# Mutating an antibody Fv against an antibiotic biosynthesis monooxygenase

The target, an antibiotic biosynthesis monooxygenase from Actinomycetes: MAFIQIIDYRTDCPEEVDRVLTEWINASAGRRTATRTRVCRDRDDPTHYMEILEFDSYDDAVVNSELTMTNATHEAFVPLCTEGPHFINLDVMRDESW

The starting Fv: VH: QVQLQESGPGLVKPSETLSLTCTVSGFSVSIASWHWVRQAPGKGLEWLGVIFADGITIYNTPFTSRLTISVDTSKNQFSLKLSSVTAADTAVYYCARLRGLPGDHWGQGTLVTVSS VL: EIVLTQSPDFQSVTPKEKVTITCRASQSVYYLLHWYQQKPDQSPKLLIKHAKSLASGIPSRFSGSGSGTDFTLTINSLEAEDAATYYCQQDYSLLYTFGQGTKLEIK

Predicted structure:
């Protein structure tokens, strides 16, 4: 069953957050189990962001979150947030493509 | 349901190696991180170390030269070896899964006494 | 190493009273501070995660607050079954640490 994790956060330094994500993408190559990520900014609040990660399964999301470089990235990410990060963990109940 | 169960000798002689195994059921040992925590009689909890899903280990500073944590995927187990033990290593040893998506799970603990 | 210092070490308490336990970190752990309950001869049980979120199945009389370096666990109306030792724990650092513990006994 496909799985989505949403990382809900606020930051005043989105360029530093982007650098931290880039470092994770490079460090996790060949080990990460996330199949896609999208960083989104709230149109009504420019300090509010959501990163949407996709996984093929819950087990894959667990593996990804339990990698050493993912945990090191979390250490670097938390200080950049004025709120959160908050993690929302979702089973995909319906999936349509056009 | 995820369950963890410690096993191993309850008595270890000074200078020998303390060896414990944690058997994991209801969850694959290979996809998460796993911790060892101990508690000396009448004392607080002491975190010993973790093995991550990518096989990398991190040990609490006093234990870096004596502690080994490893995984046996074929038996769905992870283990602890603590070398050169003394009476100060007498404790209840817990295996645990801490935080994250699978949640918090602890073994029941096993007392290991270091004595001649 | 991030040192967590709890206060008090021990408290004798009366049922139905409000109990407050504090945890101070030697450096900021942001919101990554958790509270455990351990009853005699039992494994630790997670009470509060991320400073203030109740773990599954934990009674609402327990609450947590704080961020950064100063955290509080509150039991709003103590029950006899709450006699236990309480630990704070941080995982902001990959070198996890626990506080020294706070033992609550019933008068």
């Amino acid at each position: 069953m496909a799985f989505i994790q949403i990382i809900d956060y606020r930051t005043d330094c989105p360029e530093e957050v982007d650098r931290v994500l880039t470092e994770w993408i490079n460090a996790s190559a060949g080990r990460r189990t996330a199949t896609r990520t999208r960083v989104c900014r709230d149109r009504d609040d420019p300090t509010h962001y959501m990163e949407i990660l996709e996984f093929d399964s819950y087990d894959d999301a667990v593996v990804n979150s339990e990698l050493t470089m993912t945990n090191a990235t979390h250490e670097a990410f938390v200080p950049l947030c004025t709120e959160g990060p908050h993690f929302i963990n979702l089973d995909v109940m319906r999936d349509e493509s056009w | 349901q995820v369950q963890l169960q410690e096993s191993g000798p309850g008595l270890v002689k000074p200078s020998e190696t303390l060896s414990l195994t944690c058997t994991v059921s209801g969850f694959s040992v290979s996809i998460a991180s796993w911790h060892w925590v101990r508690q000396a009689p009448g004392k607080g909890l002491e975190w010993l170390g973790v093995i991550f899903a990518d096989g990398i280990t991190i040990y609490n500073t006093p234990f870096t030269s004596r502690l080994t944590i490893s995984v046996d995927t074929s038996k769905n187990q992870f283990s602890l070896k603590l070398s050169s033990v003394t009476a100060a290593d007498t404790a209840v040893y817990y295996c645990a899964r801490l935080r994250g998506l699978p949640g918090d799970h602890w073994g029941q603990g096993t007392l290991v006494t270091v004595s001649s | 190493e991030i040192v967590l210092t709890q206060s008090p070490d021990f408290q004798s308490v009366t049922p139905k009273e409000k109990v407050t336990i504090t945890c101070r970190a030697s450096q900021s752990v942001y919101y990554l501070l958790h509270w455990y309950q351990q009853k005699p001869d039992q494994s630790p049980k997670l009470l509060i995660k991320h400073a203030k979120s109740l773990a599954s199945g934990i009674p609402s009389r327990f609450s947590g607050s704080g961020s950064g370096t100063d955290f509080t666990l509150t039991i709003n109306s103590l029950e006899a079954e709450d006699a236990a030792t309480y630990y704070c724990q941080q995982d902001y650092s990959l070198l996890y640490t626990f506080g020294q513990g706070t033992k609550l006994e019933i008068k």

The site is mostly helical. VH covers the target from Y58 to N71, including the acidic E66, while VL lies mainly along target H74 to P85. Numbering is sequential along each chain. Binder residues are labelled VH or VL, and unlabelled residues belong to the target.

The structures are computed, so every effect on binding is a prediction, not a measurement. Each step modifies the best design so far and is carried forward only if it ranks higher.

## Step 1: VL L32I

Problem: VL L32, in CDR-L1, rests against H74. How does its isomer isoleucine fare?

Solution: It ranks lower. Isoleucine only grazes H74 and V78, perhaps because branching nearer the backbone puts less bulk within reach.

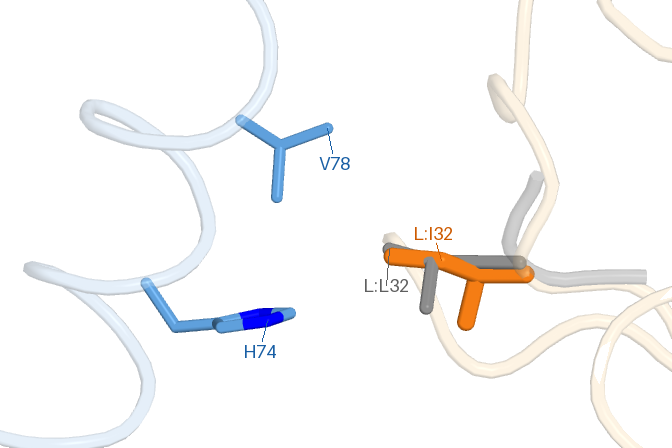
VL L32I, with the old side chain gray, the new one orange, and target H74 and V78 blue. In every panel, a dashed line is a polar contact in that particular model; some don't hold up in repeat predictions, and the text doesn't count them.

## Step 2: VL Y30F

Problem: VL Y30, in CDR-L1, lies against V78 and P79. What follows from removing its hydroxyl?

Solution: The variant is far inferior by the score. Phenylalanine touches the same residues, so the contacts leave the drop unexplained.

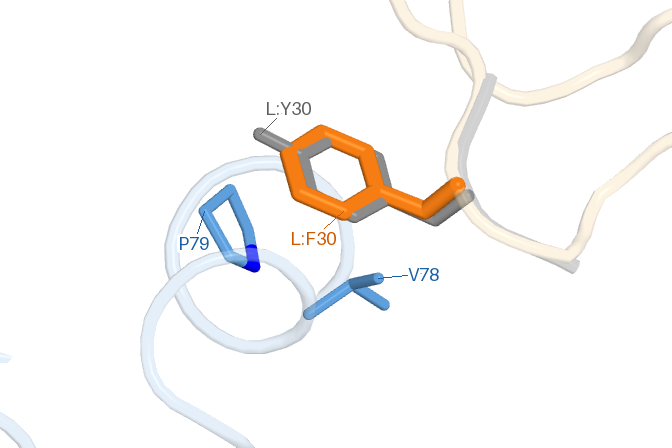
VL Y30F beside target V78 and P79.

## Step 3: VH F27S + VH A32L + VH I56L + VL L94K

Problem: In CDR-H1, VH F27 grazes Y58 and V62, and VH A32 grazes V62 and E66. VH I56 meets T68, and VL L94 meets N71. What happens when all four change?

Solution: The design ranks far lower. VH L32 now presses on V62 and E66, but VH S27 and VH L56 make no lasting contact, and VL K94 only brushes E75. VH A53 loses its backbone hydrogen bond with E66, suggesting that the loops sit less well.

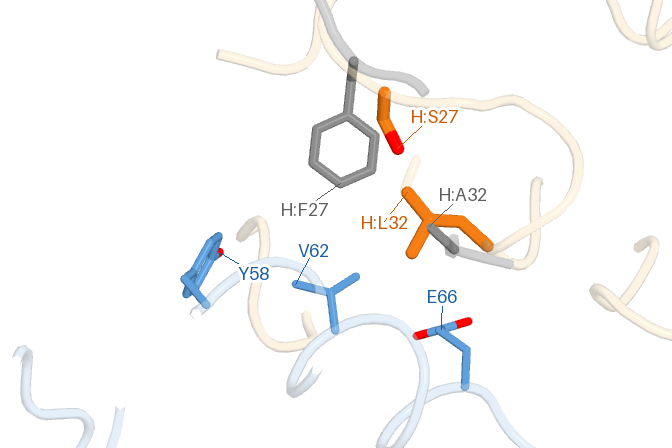
VH A32L + VH F27S near target Y58, V62 and E66.

## Step 4: VH R99Y + VH L101F + VL S93Y

Problem: In CDR-H3, VH R99 hydrogen-bonds to N71, and VH L101 nestles among Y58, A61, V62 and N89. VL S93 skims E75. How do three aromatics compare?

Solution: They rank far lower, and the model cannot place the Fv reliably. The rings may crowd the interface, though none is tested alone.

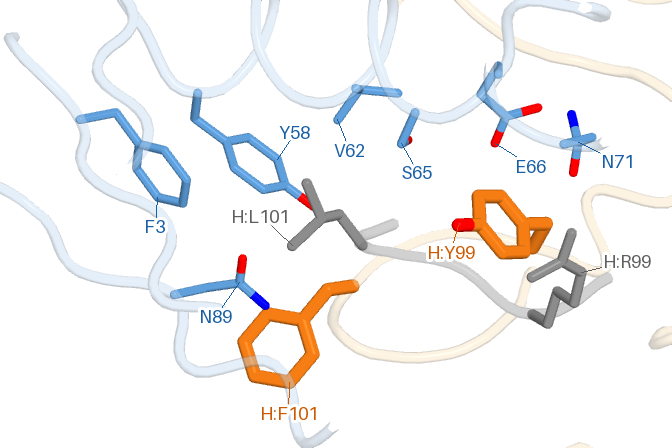
VH L101F + VH R99Y with target Y58, V62, N71 and N89.

## Step 5: VH I31L + VH F52H + VL Y31T + VL Y92N

Problem: VH I31 touches D59 and V63, and VH F52 touches T68 and N71. VL Y31 and VL Y92 hydrogen-bond to the backbones of P85 and E75, respectively. What does replacing them do?

Solution: By the score, the result is far inferior. Its placement is uncertain, plausibly because three large aromatic contacts shrink at once.

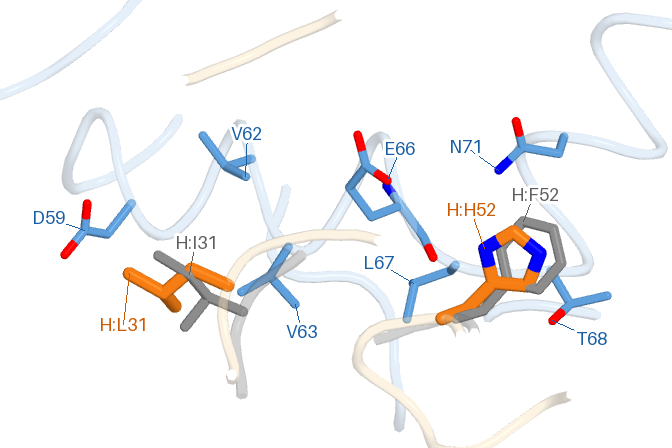
VH F52H + VH I31L, overlaid on the earlier design's pose, near target D59, V63, T68 and N71.

## Step 6: VH F52T + VH A53R + VL Y92G

Problem: In CDR-H2, VH F52 covers T68 and N71, while VH A53 bonds backbone to backbone with E66. VL Y92, in CDR-L3, leans on E75 and P79. Where does this combination rank?

Solution: It ranks far lower, with no dependable binding geometry. Removing two rings or forcing arginine into an alanine's space could be responsible.

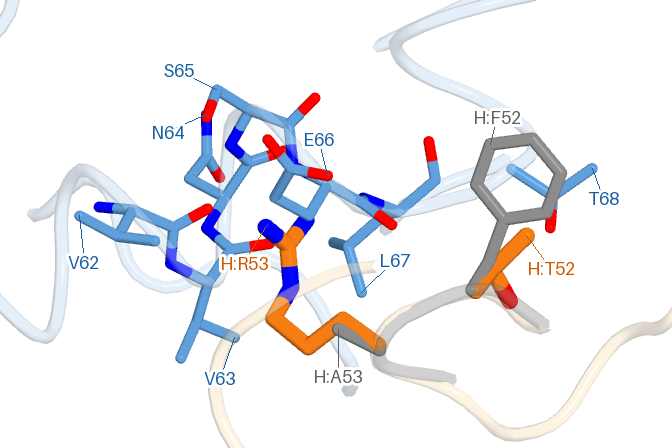
VH A53R + VH F52T, overlaid on the earlier design's pose, near target E66, L67 and T68.

## Step 7: VH D54Y

Problem: VH D54, in CDR-H2, forms a salt bridge with R31, touches L67 and hydrogen-bonds to the side chain and backbone of T68. What does tyrosine do here?

Solution: Tyrosine is far inferior by the score, and the complex becomes uncertain. A bulky neutral ring probably cannot reproduce the compact carboxylate's polar bonds.

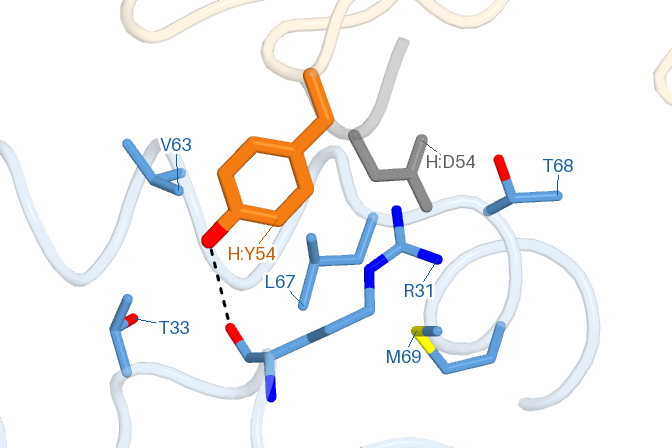
VH D54Y beside target R31, L67 and T68.

## Step 8: VL Y31F

Problem: VL Y31, in CDR-L1, covers G84 and P85 and hydrogen-bonds to the P85 backbone. How does phenylalanine compare?

Solution: It ranks lower. The ring keeps its packing and adds V78, but the hydrogen bond disappears, suggesting that the hydroxyl matters more.

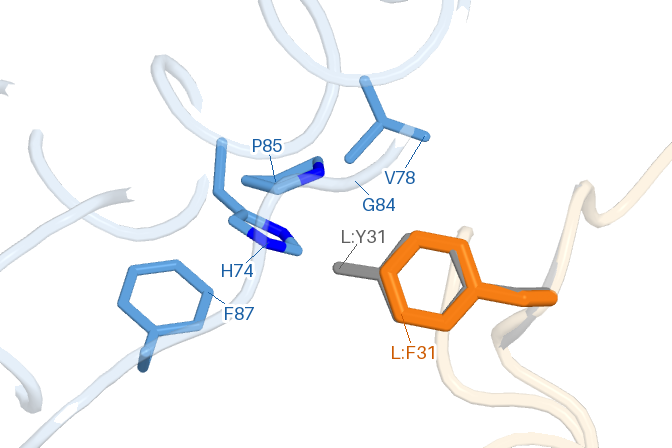
VL Y31F with target V78, G84 and P85.

## Step 9: VH G55E

Problem: VH G55, in CDR-H2, has no lasting target contact. What comes of placing glutamate there?

Solution: The design ranks higher and becomes the best so far. Glutamate also stays off the target, but VH I31 gains a backbone hydrogen bond with V63. The effect may be indirect, through loop shape.

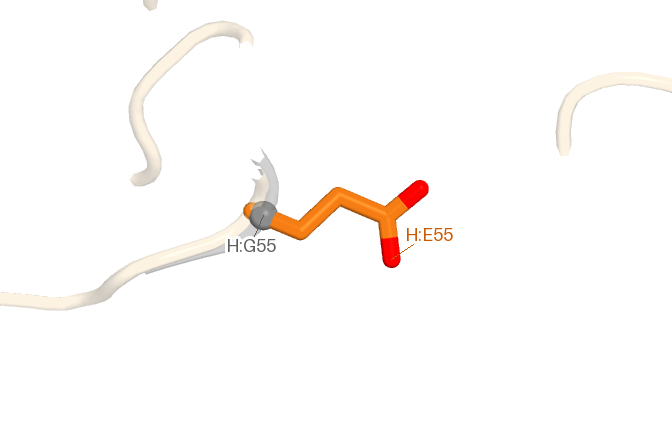
VH G55E, with no target residue close enough to draw.

## Step 10: VH P102G + VL L95P + VL Y96W

Problem: VH P102, in CDR-H3, sits against V62. VL L95 and VL Y96, in CDR-L3, lack regular target contacts. How does this trio fare?

Solution: It is superior by the score and is kept. The VH G102 backbone hydrogen-bonds to Y58, while both new VL residues remain off the target. VL S93 gains a hydrogen bond to E75, though VL L94 leaves N71. Both loops may have resettled, with no single mutation clearly responsible.

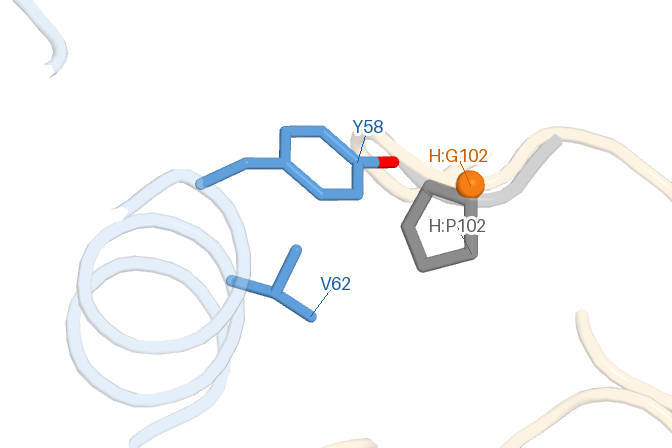
VH P102G beside target Y58 and V62.

## Step 11: VH A32V + VL Y30W + VL Y31L + VL L32R

Problem: VH A32 skims V62 and E66, while the three CDR-L1 residues together cover H74, V78, P79, G84 and P85. What is the effect of changing all four?

Solution: The variant ranks far lower and has no reliable placement. Both tyrosine hydroxyls are gone, which may contribute, given steps 2 and 8.

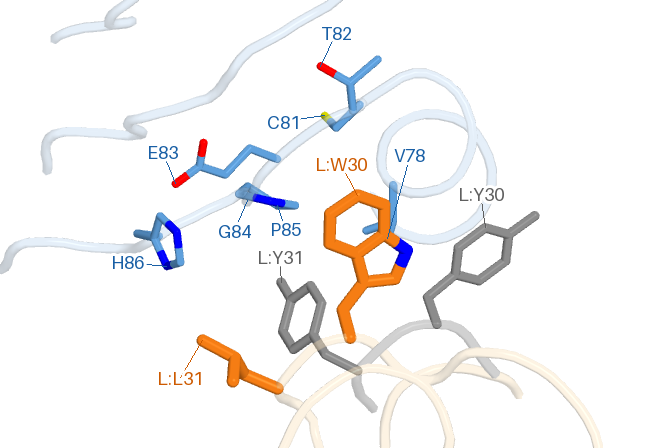
VL Y30W + VL Y31L near target V78, G84 and P85.

## Step 12: VH W34V + VH R99P + VH D104T + VL L32K

Problem: None of these VH residues, in CDR-H1 and CDR-H3, consistently touches the target at this stage. VL L32 meets H74 and V78. Where does the variant rank?

Solution: It ranks higher, and all four mutations carry forward. VL K32 lies against H74, perhaps using its long hydrocarbon stem. VL Y31 shifts its hydrogen bond from P85 to H74 and now packs against H74 and V78. That rearrangement may help, but the mutations' shares cannot be separated.

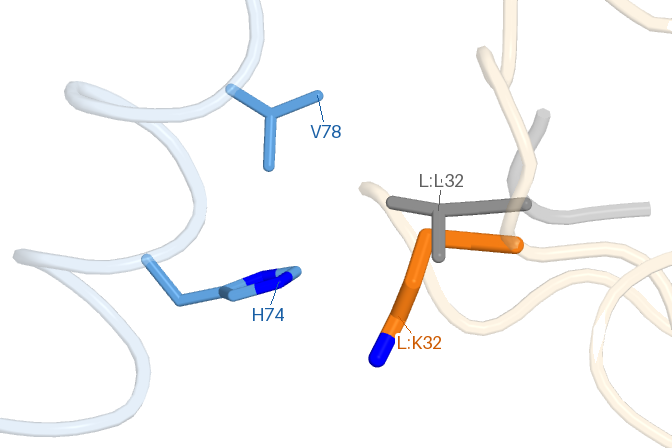
VL L32K with target H74 and V78.

## Step 13: VH F52N

Problem: The VH F52 ring spans T68 and N71. How does a small amide compare?

Solution: Asparagine is inferior by the score. It hydrogen-bonds to T68, which apparently does not repay the lost ring packing.

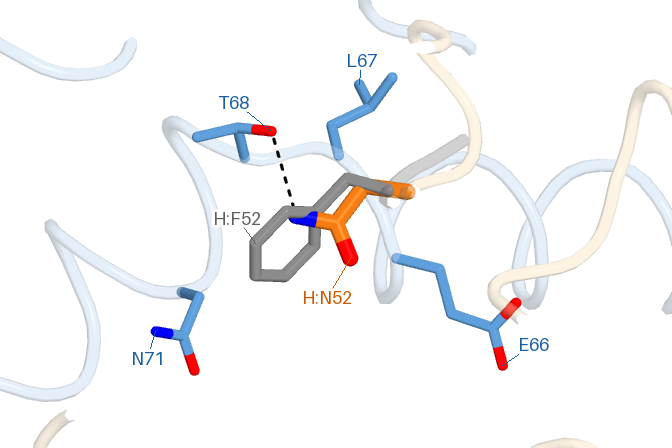
VH F52N beside target T68 and N71.

## Step 14: VH S33Y

Problem: VH S33, in CDR-H1, hydrogen-bonds to E66 through both backbone and side chain. What happens with tyrosine?

Solution: The two rank about level, so serine stays. Tyrosine rests against E66 without those bonds, and its larger surface may compensate.

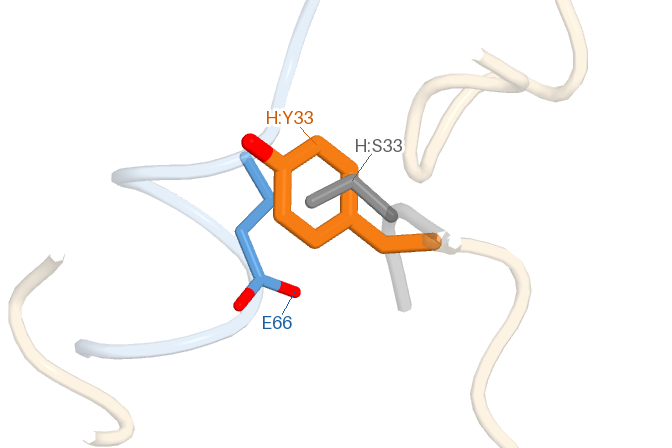
VH S33Y next to target E66.

## Step 15: VH F52Y + VH I58V + VH L101P + VH G102P

Problem: VH F52 covers T68 and N71, and VH I58 stays off the target. VH L101 sits among F3, Y58, A61, V62 and N89, its backbone bonded to Y58, while VH G102 now makes only glancing contacts. How does this set fare?

Solution: It ranks far lower. VH Y52 retains only N71, VH V58 stays clear, and both prolines merely brush the target. Proline lacks leucine's reach and backbone NH, so VH L101P is a likely contributor.

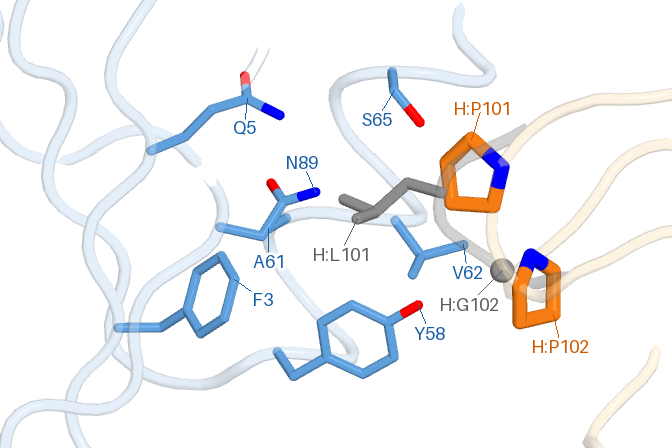
VH L101P + VH G102P near target F3, Y58, A61, V62 and N89.

## Step 16: VH S33T + VH F52Y + VH G103L

Problem: VH S33 bonds to E66, VH F52 meets T68 and N71, and VH G103, in CDR-H3, has no regular partner. What does enlarging all three do?

Solution: The design is far inferior by the score. VH T33 and VH Y52 keep those partners, and VH L103 grazes Y58. Other residues lose packing against F3, T68 and P79, but the contacts do not clearly explain so large a drop.

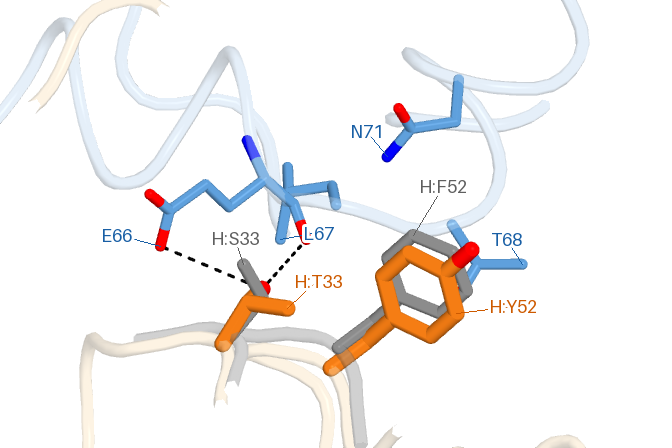
VH F52Y + VH S33T with target E66, T68 and N71.

## Step 17: VH S33R + VH F52M + VH D54A

Problem: VH S33 and VH D54 hydrogen-bond to E66 and T68, respectively, with VH F52 lying over T68 and N71. Where do these replacements rank?

Solution: They rank far lower, with no trustworthy model of the complex. Losing the VH D54 bonds and the VH F52 ring probably contributes, in line with steps 7 and 13.

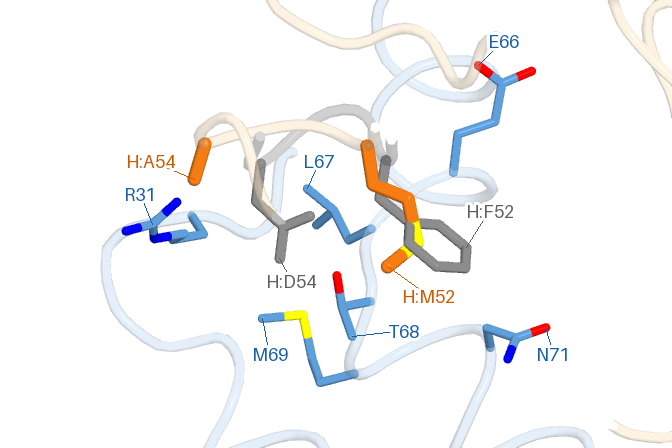
VH D54A + VH F52M, overlaid on the earlier design's pose, near target R31, T68 and N71.

## The resulting design

The best design overall comes from step 12 and ranks far higher than the start. It carries VH W34V + G55E + R99P + P102G + D104T and VL L32K + L95P + Y96W, and its interface is predicted with confidence.

Its sequence: VH: QVQLQESGPGLVKPSETLSLTCTVSGFSVSIASVHWVRQAPGKGLEWLGVIFADEITIYNTPFTSRLTISVDTSKNQFSLKLSSVTAADTAVYYCARLPGLGGTHWGQGTLVTVSS VL: EIVLTQSPDFQSVTPKEKVTITCRASQSVYYKLHWYQQKPDQSPKLLIKHAKSLASGIPSRFSGSGSGTDFTLTINSLEAEDAATYYCQQDYSLPWTFGQGTKLEIK

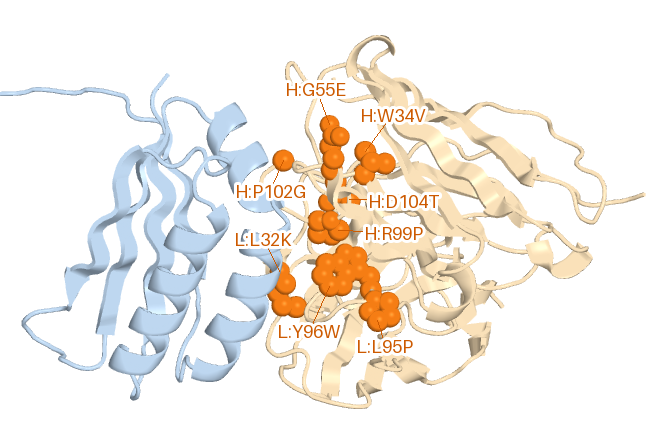
The whole final complex, with the target pale blue, the binder pale orange and side chains that differ from the start as orange spheres.

## What this target wants

At the center of the site, the predictions favor polar partners for E66 and T68. E66 takes a salt bridge from VH R97 and hydrogen bonds from the VH A53 backbone and VH S33, although tyrosine is tolerated in place of that serine. T68 suits the short carboxylate of VH D54, with hydrophobic cover from VH F52 and VH I56.

On one flank, the models favor leucine at VH 101, reaching the largely nonpolar patch of F3, Y58, A61 and V62, though it is only replaced in combinations. On the other, they favor tyrosines at VL 30, 31 and 92 along H74 to P85, a side chain at VL 32 that reaches H74, and a hydrogen bond from VL S93 to E75.

The predicted gains come from steps that mostly change loop residues off the target while preserving these anchors. The predictions argue against stripping the CDR-L1 hydroxyls, trading the VH F52 ring for a small polar group, removing the VH D54 carboxylate or replacing several anchors at once.